The target is a bacterial DNA polymerase beta domain protein region.

Target sequence: MLTQEQILSLLRRNKAYLCHEYGVKTIGIFGSYAKGCATEESDVDVLVEFERPIGFRFVEFAEYLEKLLGRHVDVLTPAGVQGIRMAAVAMDIAGSVVCV

Starting nanobody, numbered sequentially along the chain: QVQLQESGGGLVQAGGSLRLSCAASGQTSSLRDMGWFRQAPGKEREFVALILLRYGSTYYADSVQGRFTISRDNAETTVYLQMNSLKPEDTAVYYCAARDRGEIDTTSKFSYWGQGTQVTVSS

Modelled complex:
């Protein structure tokens, strides 16, 4: 099973490419992998801030991360978190982020 | 197996509004995200909006940002596209699409598509 440290290491090693190719400003994980309670079935939850909106390349970015990590990946942005109706969920996400 | 059914298209004057609906049925628990694409005559199908079903996060094409809003019904897998401040260039067939959890290392594709609903914006 992939560990939190392995995820952070892979993202860290690839951060320069993500910044250059996709305009990534900041990137971190949240959810079960950030909290240390992930299972074999857990998606990797990624919070990312882009320098500029990337449009449809958002899907390409998520697929790149899935290939990199070998796990399904859910990608949120700060704007996406703001769109979450349940304030408690949005605050839980913000409070659990582990930055790369 | 998932089926998608769009509704709500029609003819509207420029500056007007329309709300499209997409009802998903079948094995919808496997769906990862749903979205809207559109295709104008003689053009390639283009992305309009996407919603991630787990968190409700939304993403938009630059051309519709601020004018269109994607949302969903909490109780059912029905997705809506609220289209405001419509322009003649928004004229297209609008398709609902859905993506489930696919194999890692394969090109992700939207596996499920609706039949399309026509939106026509007159000046």
């Amino acid at each position: 099973m992939l560990t939190q440290e392995q995820i952070l290491s892979l993202l860290r090693r690839n951060k320069a490419y993500l910044c250059h190719e996709y305009g990534v400003k900041t990137i971190g994980i949240f959810g079960s992998y950030a909290k240390g309670c992930a299972t074999e079935e857990s998606d990797v939850d990624v919070l990312v801030e882009f320098e500029r909106p990337i449009g449809f390349r958002f899907v390409e970015f998520a697929e790149y991360l899935e290939k990199l990590l070998g796990r399904h990946v859910d990608v949120l942005t700060p704007a996406g978190v703001q769109g979450i109706r349940m304030a408690a969920v949005a605050m839980d996400i913000a409070g659990s982020v582990v930055c790369v | 197996q998932v089926q998608l059914q769009e509704s709500g298209g029609g003819l509207v004057q420029a500056g007007g509004s329309l709300r499209l609906s997409c009802a998903a049925s079948g094995q919808t628990s496997s769906l990862r995200d749903m979205g809207w694409f559109r295709q104008a005559p003689g053009k390639e199908r283009e992305f309009v909006a996407l919603i991630l079903l787990r968190y409700g996060s939304t993403y938009y094409a630059d051309s519709v940002q601020g004018r269109f809003t994607i949302s969903r019904d909490n109780a059912e897998t029905t997705v809506y596209l609220q289209m405001n401040s419509l322009k003649p260039e928004d004229t297209a067939v609008y398709y609902c699409a859905a993506r489930d959890r696919g194999e890692i290392d394969t090109t992700s594709k939207f596996s499920y598509w609706g039949q399309g609903t026509q939106v026509t914006v007159s000046s």

No affinity experiment backs what follows: the structures and outcomes are all predictions.

Step 1. The starting nanobody has no reliable pose, so its contacts are unknown. What does I104H do, replacing a hydrophobic CDR3 side chain with a polar ring?

Result: Predicted binding is reduced, and the start remains the running best. The variant cannot be placed reliably either, so no contacts explain the drop.

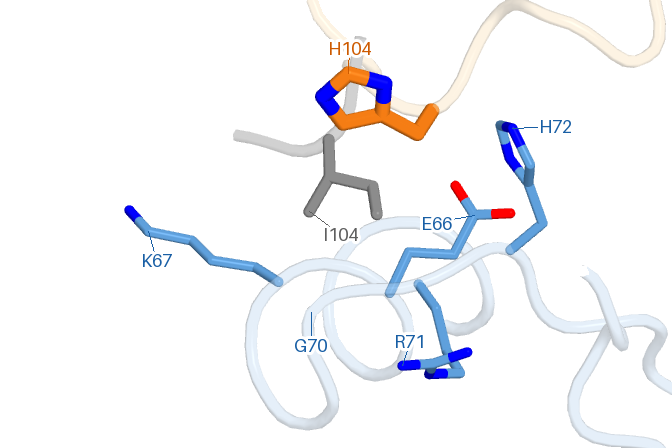
The I104H edit, with the old side chain gray, the new one orange, and target E66, K67, G70, R71 and H72 blue. In every panel, a dashed line is a polar contact in that particular model; the discussion ignores those that don't recur across predictions.

Step 2. Binder R32, in CDR1, likewise has no known partner. How does R32Y fare, trading its positive charge for an aromatic ring?

Result: Predicted affinity is lower, and the edit is set aside. There is still no dependable pose to suggest why.

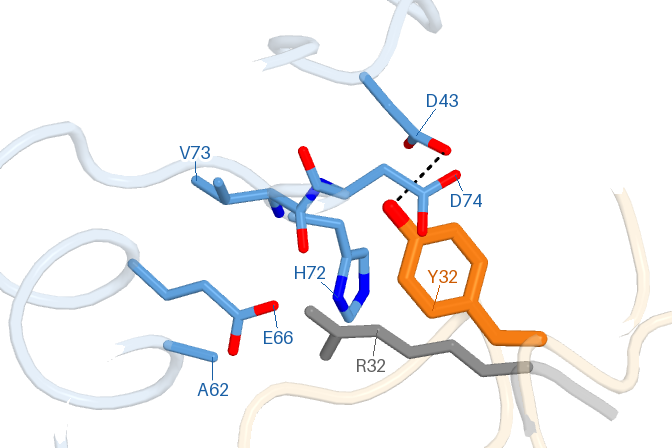
R32Y beside target D43, E66, H72, V73 and D74.

Step 3. What if R32Y comes with S57A in CDR2 and D105G in CDR3, at positions whose contacts are also unknown?

Result: Predicted binding is improved, and all three edits enter the running best. A clear pose appears. Binder Y32 hydrogen-bonds to target D74 and the backbone of target V73, binder A57 rests against target L76, G80 and I84, and the backbone of binder G105 hydrogen-bonds to target E66. Alanine plausibly suits that nonpolar patch, and removing an aspartate may ease repulsion from the target's glutamate. R32Y alone did not help, so the gain seems to need at least one of its companions.

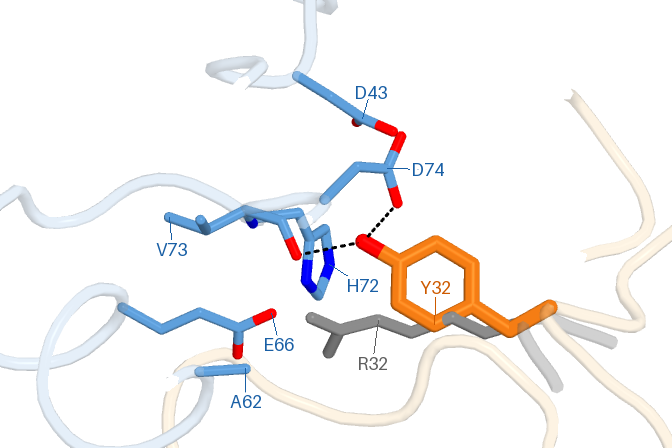
R32Y with target D43, A62, E66, H72, V73 and D74.

Step 4. In CDR3, binder R99 lies against V59 on a target helix. Does the charge-preserving R99K make a difference?

Result: Predicted binding is reduced and the pose becomes uncertain, so the running best stands. Arginine's longer, broader side chain may support this version of the loop, though the valine contact does little to explain the loss.

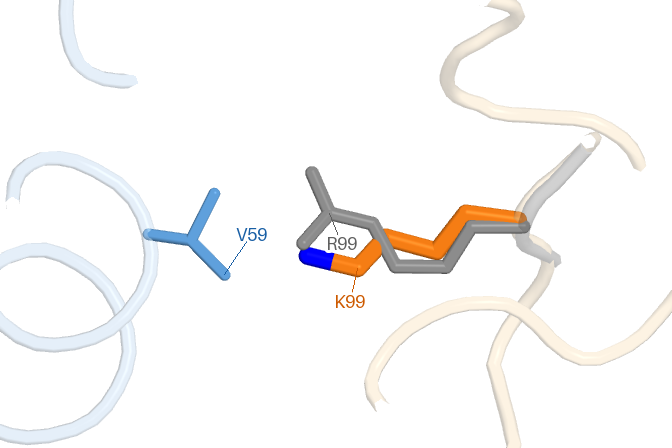
R99K near target V59, with the variant laid onto the earlier design's pose.

Step 5. Binder A57 meets target L76, G80 and I84. In CDR3, E103 grazes target E66 and H72, while S108 brushes target F56, V59 and E63. What follows from A57I, E103A and S108E?

Result: Predicted affinity is much lower, no reliable pose remains, and none of the edits is kept. Isoleucine may crowd the patch that alanine fitted, and the new glutamate could repel target E63. Their effects cannot be separated here.

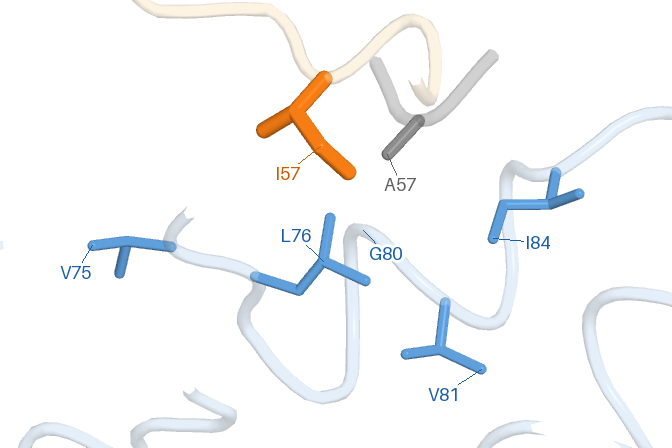
A57I among target V75, L76, G80, V81 and I84.

Step 6. Binder A57 still faces that nonpolar patch. In CDR3, I104 lies along target E66, G70, R71 and H72, and F110 contacts target F56. How do A57L, I104R and F110I fare together?

Result: The set is dropped, with predicted binding sharply reduced and the pose unresolved. Crowding at binder position 57 is again possible. An arginine beside target R71, or the loss of an aromatic partner for target F56, could also contribute.

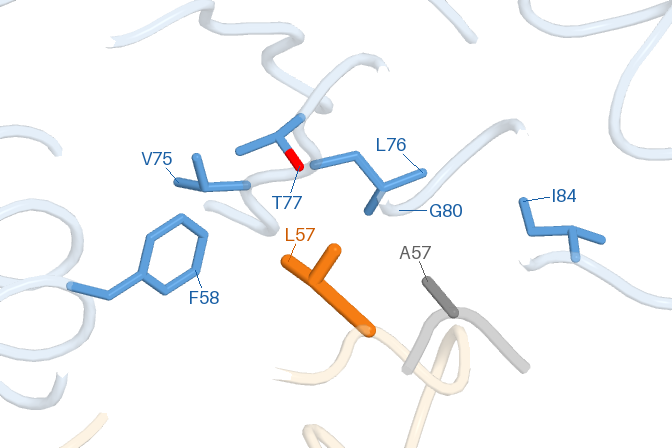
A57L near target F58, L76, G80 and I84.

Step 7. In CDR2, Y55 contacts target F30, D45, D74, L76 and I93, with a hydrogen bond to D45. Binder R101 forms a salt bridge with target D43 and touches target H72, while binder G105 bonds through its backbone to target E66. What do Y55I, R101Y and G105R do?

Result: Predicted binding is greatly reduced, with no trustworthy pose, and the running best holds. The edits remove a hydrogen-bonding ring, a paired charge and glycine's backbone freedom, any of which might account for the loss.

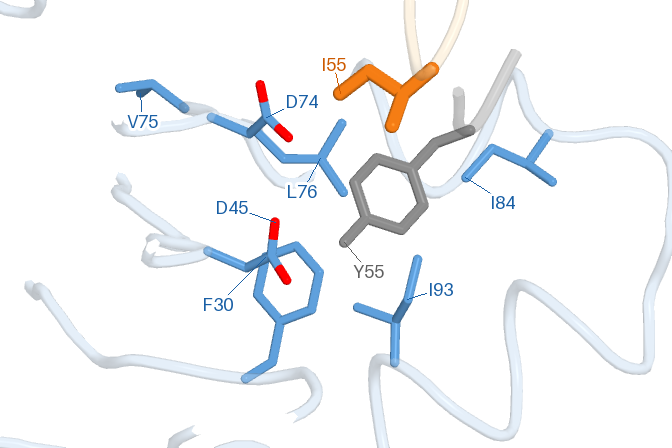
Y55I with target F30, D45, D74, L76 and I93.

Step 8. Within CDR3, R99 touches target V59, S108 skims target F56, V59 and E63, and K109 has no steady partner. What happens with R99K, S108G and K109Y?

Result: Predicted affinity is higher, and this becomes the running best, in a shifted pose. Binder Y109 lies across target helix residues V59, A62, E63 and E66, its backbone hydrogen-bonding to E63. Binder K99 forms a salt bridge with target E66 and contacts target H72, while binder G108 just reaches target E63. Binder Y32 gives up its earlier hydrogen bonds for one to target D43 and rests against that residue and target H72. Binder F37 leaves target F56.

The new tyrosine may anchor the loop on the helix, with glycine making room. R99K was unfavorable alone, so its value appears to depend on its neighbors.

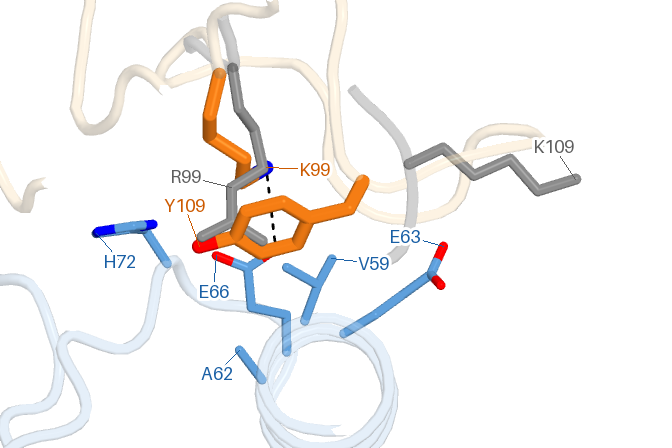
K109Y and R99K with target V59, A62, E63, E66 and H72, the old binder laid onto the new pose.

Step 9. In CDR2, L52 lightly touches target strand residues D74, V75 and L76, while Y59 contacts target F58 and hydrogen-bonds to the backbone of target V75. Binder G108 grazes target E63. What is the effect of L52I, Y59S and G108F?

Result: Predicted binding is strongly reduced, the pose is uncertain, and the edits are discarded. Serine is probably too short to bridge helix and strand as tyrosine did, and phenylalanine may not fit where glycine sat.

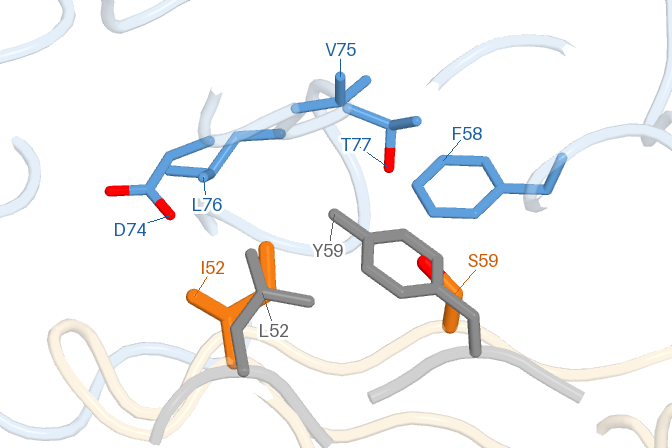
Y59S and L52I beside target F58, D74, V75, L76 and T77.

Step 10. Binder L50, in CDR2, sits against target F58. What comes of shortening it with L50V?

Result: Predicted binding is improved, and L50V joins the running best. Valine keeps the contact with target F58, and binder L52 now reaches that ring too. The smaller side chain may let both residues settle around it, and this time the gain belongs to a single edit.

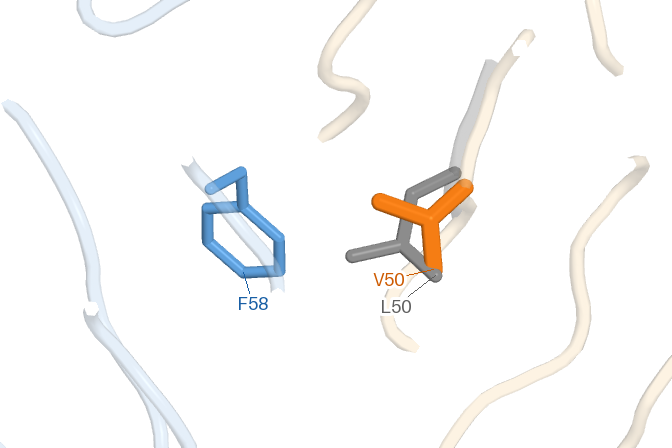
L50V next to target F58.

Step 11. Binder L31 in CDR1, and D100 and T106 in CDR3, make no lasting contact with the target. How does the design respond to L31I, D100V and T106S?

Result: Predicted binding is essentially unchanged, and the running best stays as it was. The replacements also make no steady contact, which probably explains the tolerance.

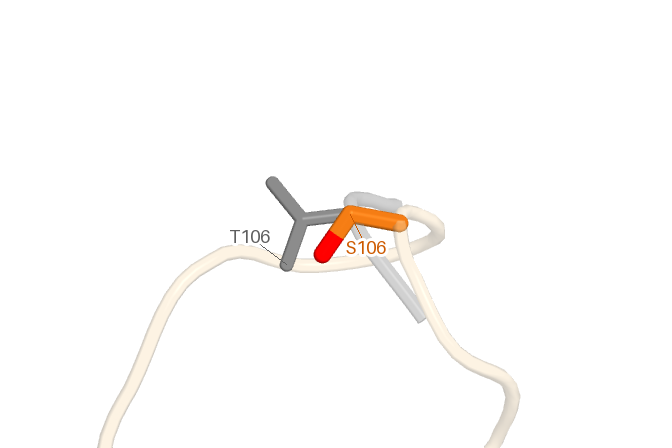
T106S, with no target residue close enough to draw.

Step 12. Binder Y32 hydrogen-bonds to target D43 and touches target H72, binder L52 contacts target F58 and D74, and binder Y109 covers the target helix from V59 to E66. What do Y32W, L52F and Y109N bring?

Result: Predicted affinity is far lower, with no dependable pose, and nothing is carried forward. Asparagine is unlikely to cover the helix as tyrosine did, and the two bulkier replacements may crowd their sites.

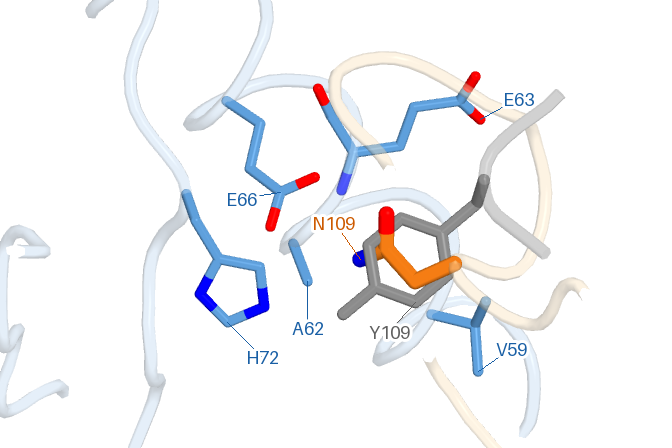
Y109N against target V59, A62, E63, E66 and H72.

Step 13. Binder Y32 contacts target D43 and H72, binder K99 pairs with target E66 and touches H72, and T107 in CDR3 brushes target E63. Where do Y32R, K99R and T107N lead?

Result: Predicted binding is reduced, so the running best is retained. Binder R32 forms salt bridges with target D43 and D74. Binder R99 forms them with target E66 and D74 and bonds to the backbone of target V73. Binder N107 has no steady partner, while CDR2 gains contacts with target T77, G80 and I84. These added contacts do not explain the drop, although burying charged groups may cost more in lost hydration than the salt bridges repay.

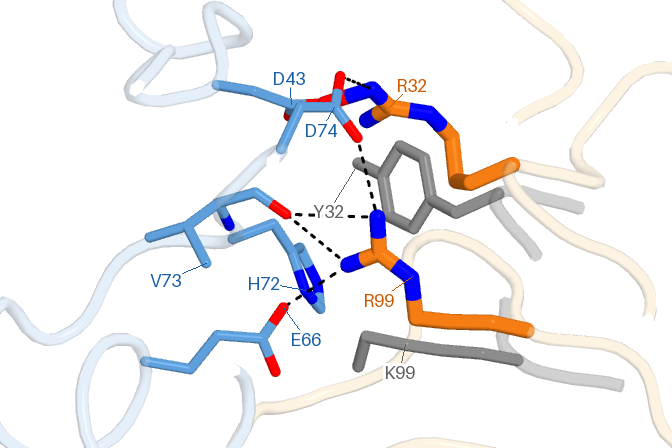
K99R and Y32R with target D43, E66, H72, V73 and D74.

Step 14. Binder Y59 links target F58 and the V75 backbone, binder K99 pairs with target E66, and binder Y109 lies on the target helix. What happens under Y59W, K99E and Y109F?

Result: Predicted binding is heavily reduced, no clear pose is found, and the edits are left behind. Placing a negative charge opposite target E66 is a likely cause, though both tyrosines also lose their hydroxyls.

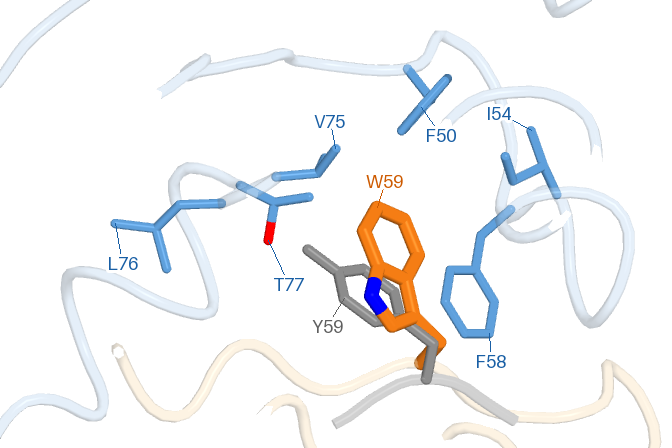
Y59W near target I54, F58, V75 and T77.

Step 15. Binder L52 contacts target F58 and D74. What does L52F do on its own?

Result: Predicted affinity is much lower, and leucine stays. Phenylalanine touches the same target residues, while binder Y59 gains target T77 and binder I104 gains target G70. The contacts do not account for so large a loss, but a rigid ring may fit poorly between helix and strand. This edit could also have been enough to cause the drop in step 12.

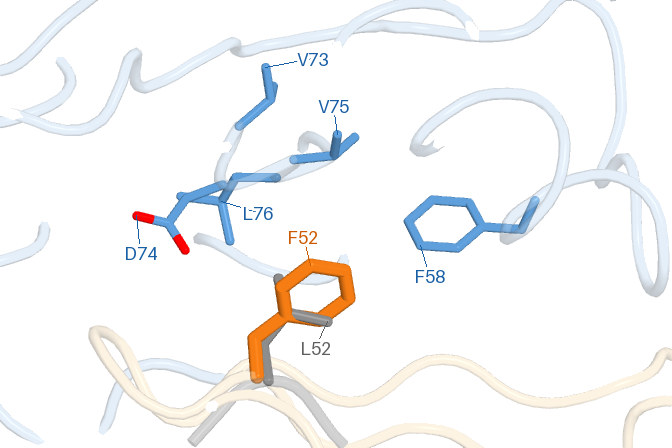
L52F among target F58, V73, D74, V75 and L76.

Step 16. With binder L52 against target F58 and D74, binder K99 paired with target E66, and binder T107 skimming target E63, how do L52N, K99R and T107G perform?

Result: Predicted binding is reduced, leaving the running best in place. Binder N52 hydrogen-bonds to target D74 and touches target L76, binder R99 repeats its contacts from step 13, and binder G107 grazes target E63. Binder F37 and A57 gain packing. However, binder F47 loses target V59, V50 loses target F58, and Y59 loses its bond to target V75. The new polar contacts may be a poor exchange for the nonpolar fit around target F58.

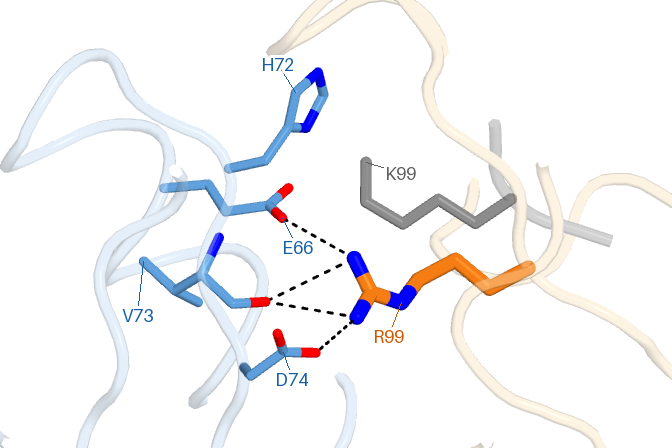
K99R beside target E66, H72, V73 and D74.

Step 17. Binder Y55 rests on target F30, D74 and L76 and hydrogen-bonds to target D45. Binder G108 just reaches target E63, and binder F110 now contacts target V59. What do Y55W, G108F and F110L yield?

Result: The variant has far lower predicted affinity and no settled pose, and is not kept. Tryptophan probably cannot reproduce tyrosine's bond to the aspartate. G108F appears in a second large loss, but neither step isolates it.

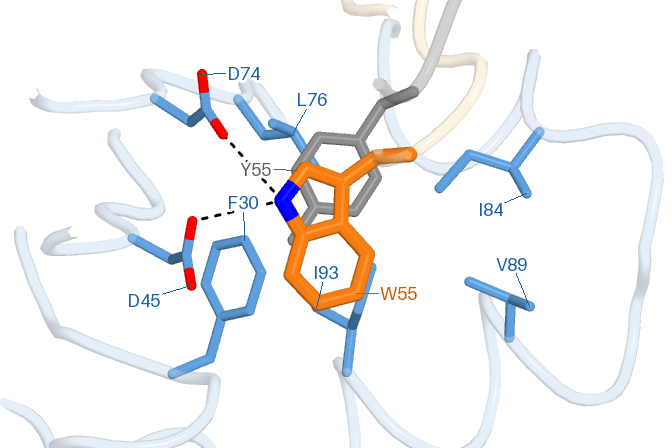
Y55W with target F30, D45, D74, L76 and I93.

Step 18. In CDR3, D100 and E103 have no steady target partners, and T107 only brushes target E63. What is the outcome of D100V, E103P and T107N?

Result: Predicted binding is improved, and all three pass into the running best. None of the new residues holds a target contact, so any explanation is indirect. Proline may stiffen the loop in a useful shape, and shedding two negative charges may suit a site rich in acidic residues. No one edit can take the credit.

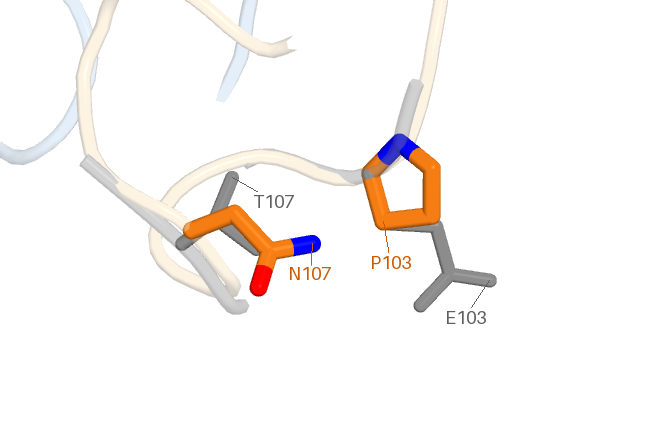
T107N and E103P, with no target residue near enough to show.

Step 19. Binder Y55 contacts target F30, D74, L76 and I93 and bonds to target D45. Binder Y59 contacts target I54 and F58 and bonds to the backbone of target V75. Binder R101 now has no steady partner. What results from Y55W, Y59F and R101F?

Result: Predicted binding is greatly reduced, the pose becomes unreliable, and the edits are dropped. Both CDR2 positions stay aromatic but lose their hydroxyls, suggesting that those hydrogen bonds matter. Tryptophan's bulk or the lost positive charge could also play a part.

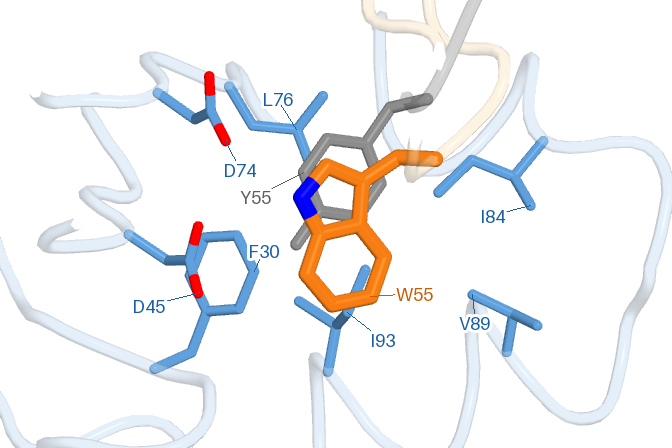
Y55W among target F30, D45, D74, L76, I84, V89 and I93.

The overall best is the design from step 18, with a confidently modelled interface and much higher predicted affinity than the start. It carries R32Y, L50V, S57A, R99K, D100V, E103P, D105G, T107N, S108G and K109Y.

Final sequence: QVQLQESGGGLVQAGGSLRLSCAASGQTSSLYDMGWFRQAPGKEREFVAVILLRYGATYYADSVQGRFTISRDNAETTVYLQMNSLKPEDTAVYYCAAKVRGPIGTNGYFSYWGQGTQVTVSS

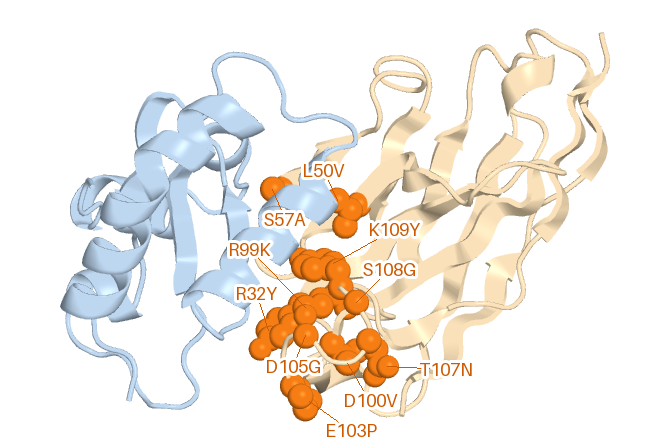
The whole final complex, with the target pale blue, the binder pale orange and the side chains that differ from the start as orange spheres.

The predictions favor a binder that fits this target's nonpolar surface closely and offers polar partners to the surrounding acids. In CDR2, that means tyrosines at 55 and 59, which combine packing with hydrogen bonds to target D45 and the V75 backbone. Modest aliphatic side chains, binder V50 and L52, suit target F58, and position 57 probably does best small. Binder R54 pairs with target D45 and D74, and framework F47 covers target F56 and V59, though neither was varied.

In CDR1, the favored design has Y32 against target D43 and H72. In CDR3, it places Y109, I104 and F110 along the target helix and pairs K99 with target E66, a lysine favored only once G108 and Y109 accompany it. Glycine at 105, proline at 103 and fewer acidic residues in this loop also go with higher predicted affinity.

The clearest thing to avoid is phenylalanine at binder position 52. Combined edits also argue against bulk at 57 or 108, negative charge at 99, replacing either CDR2 tyrosine, and losing the ring at 109. Variants with extra arginine salt bridges had lower predicted affinity, so the predictions appear to favor good fit over added charge pairs.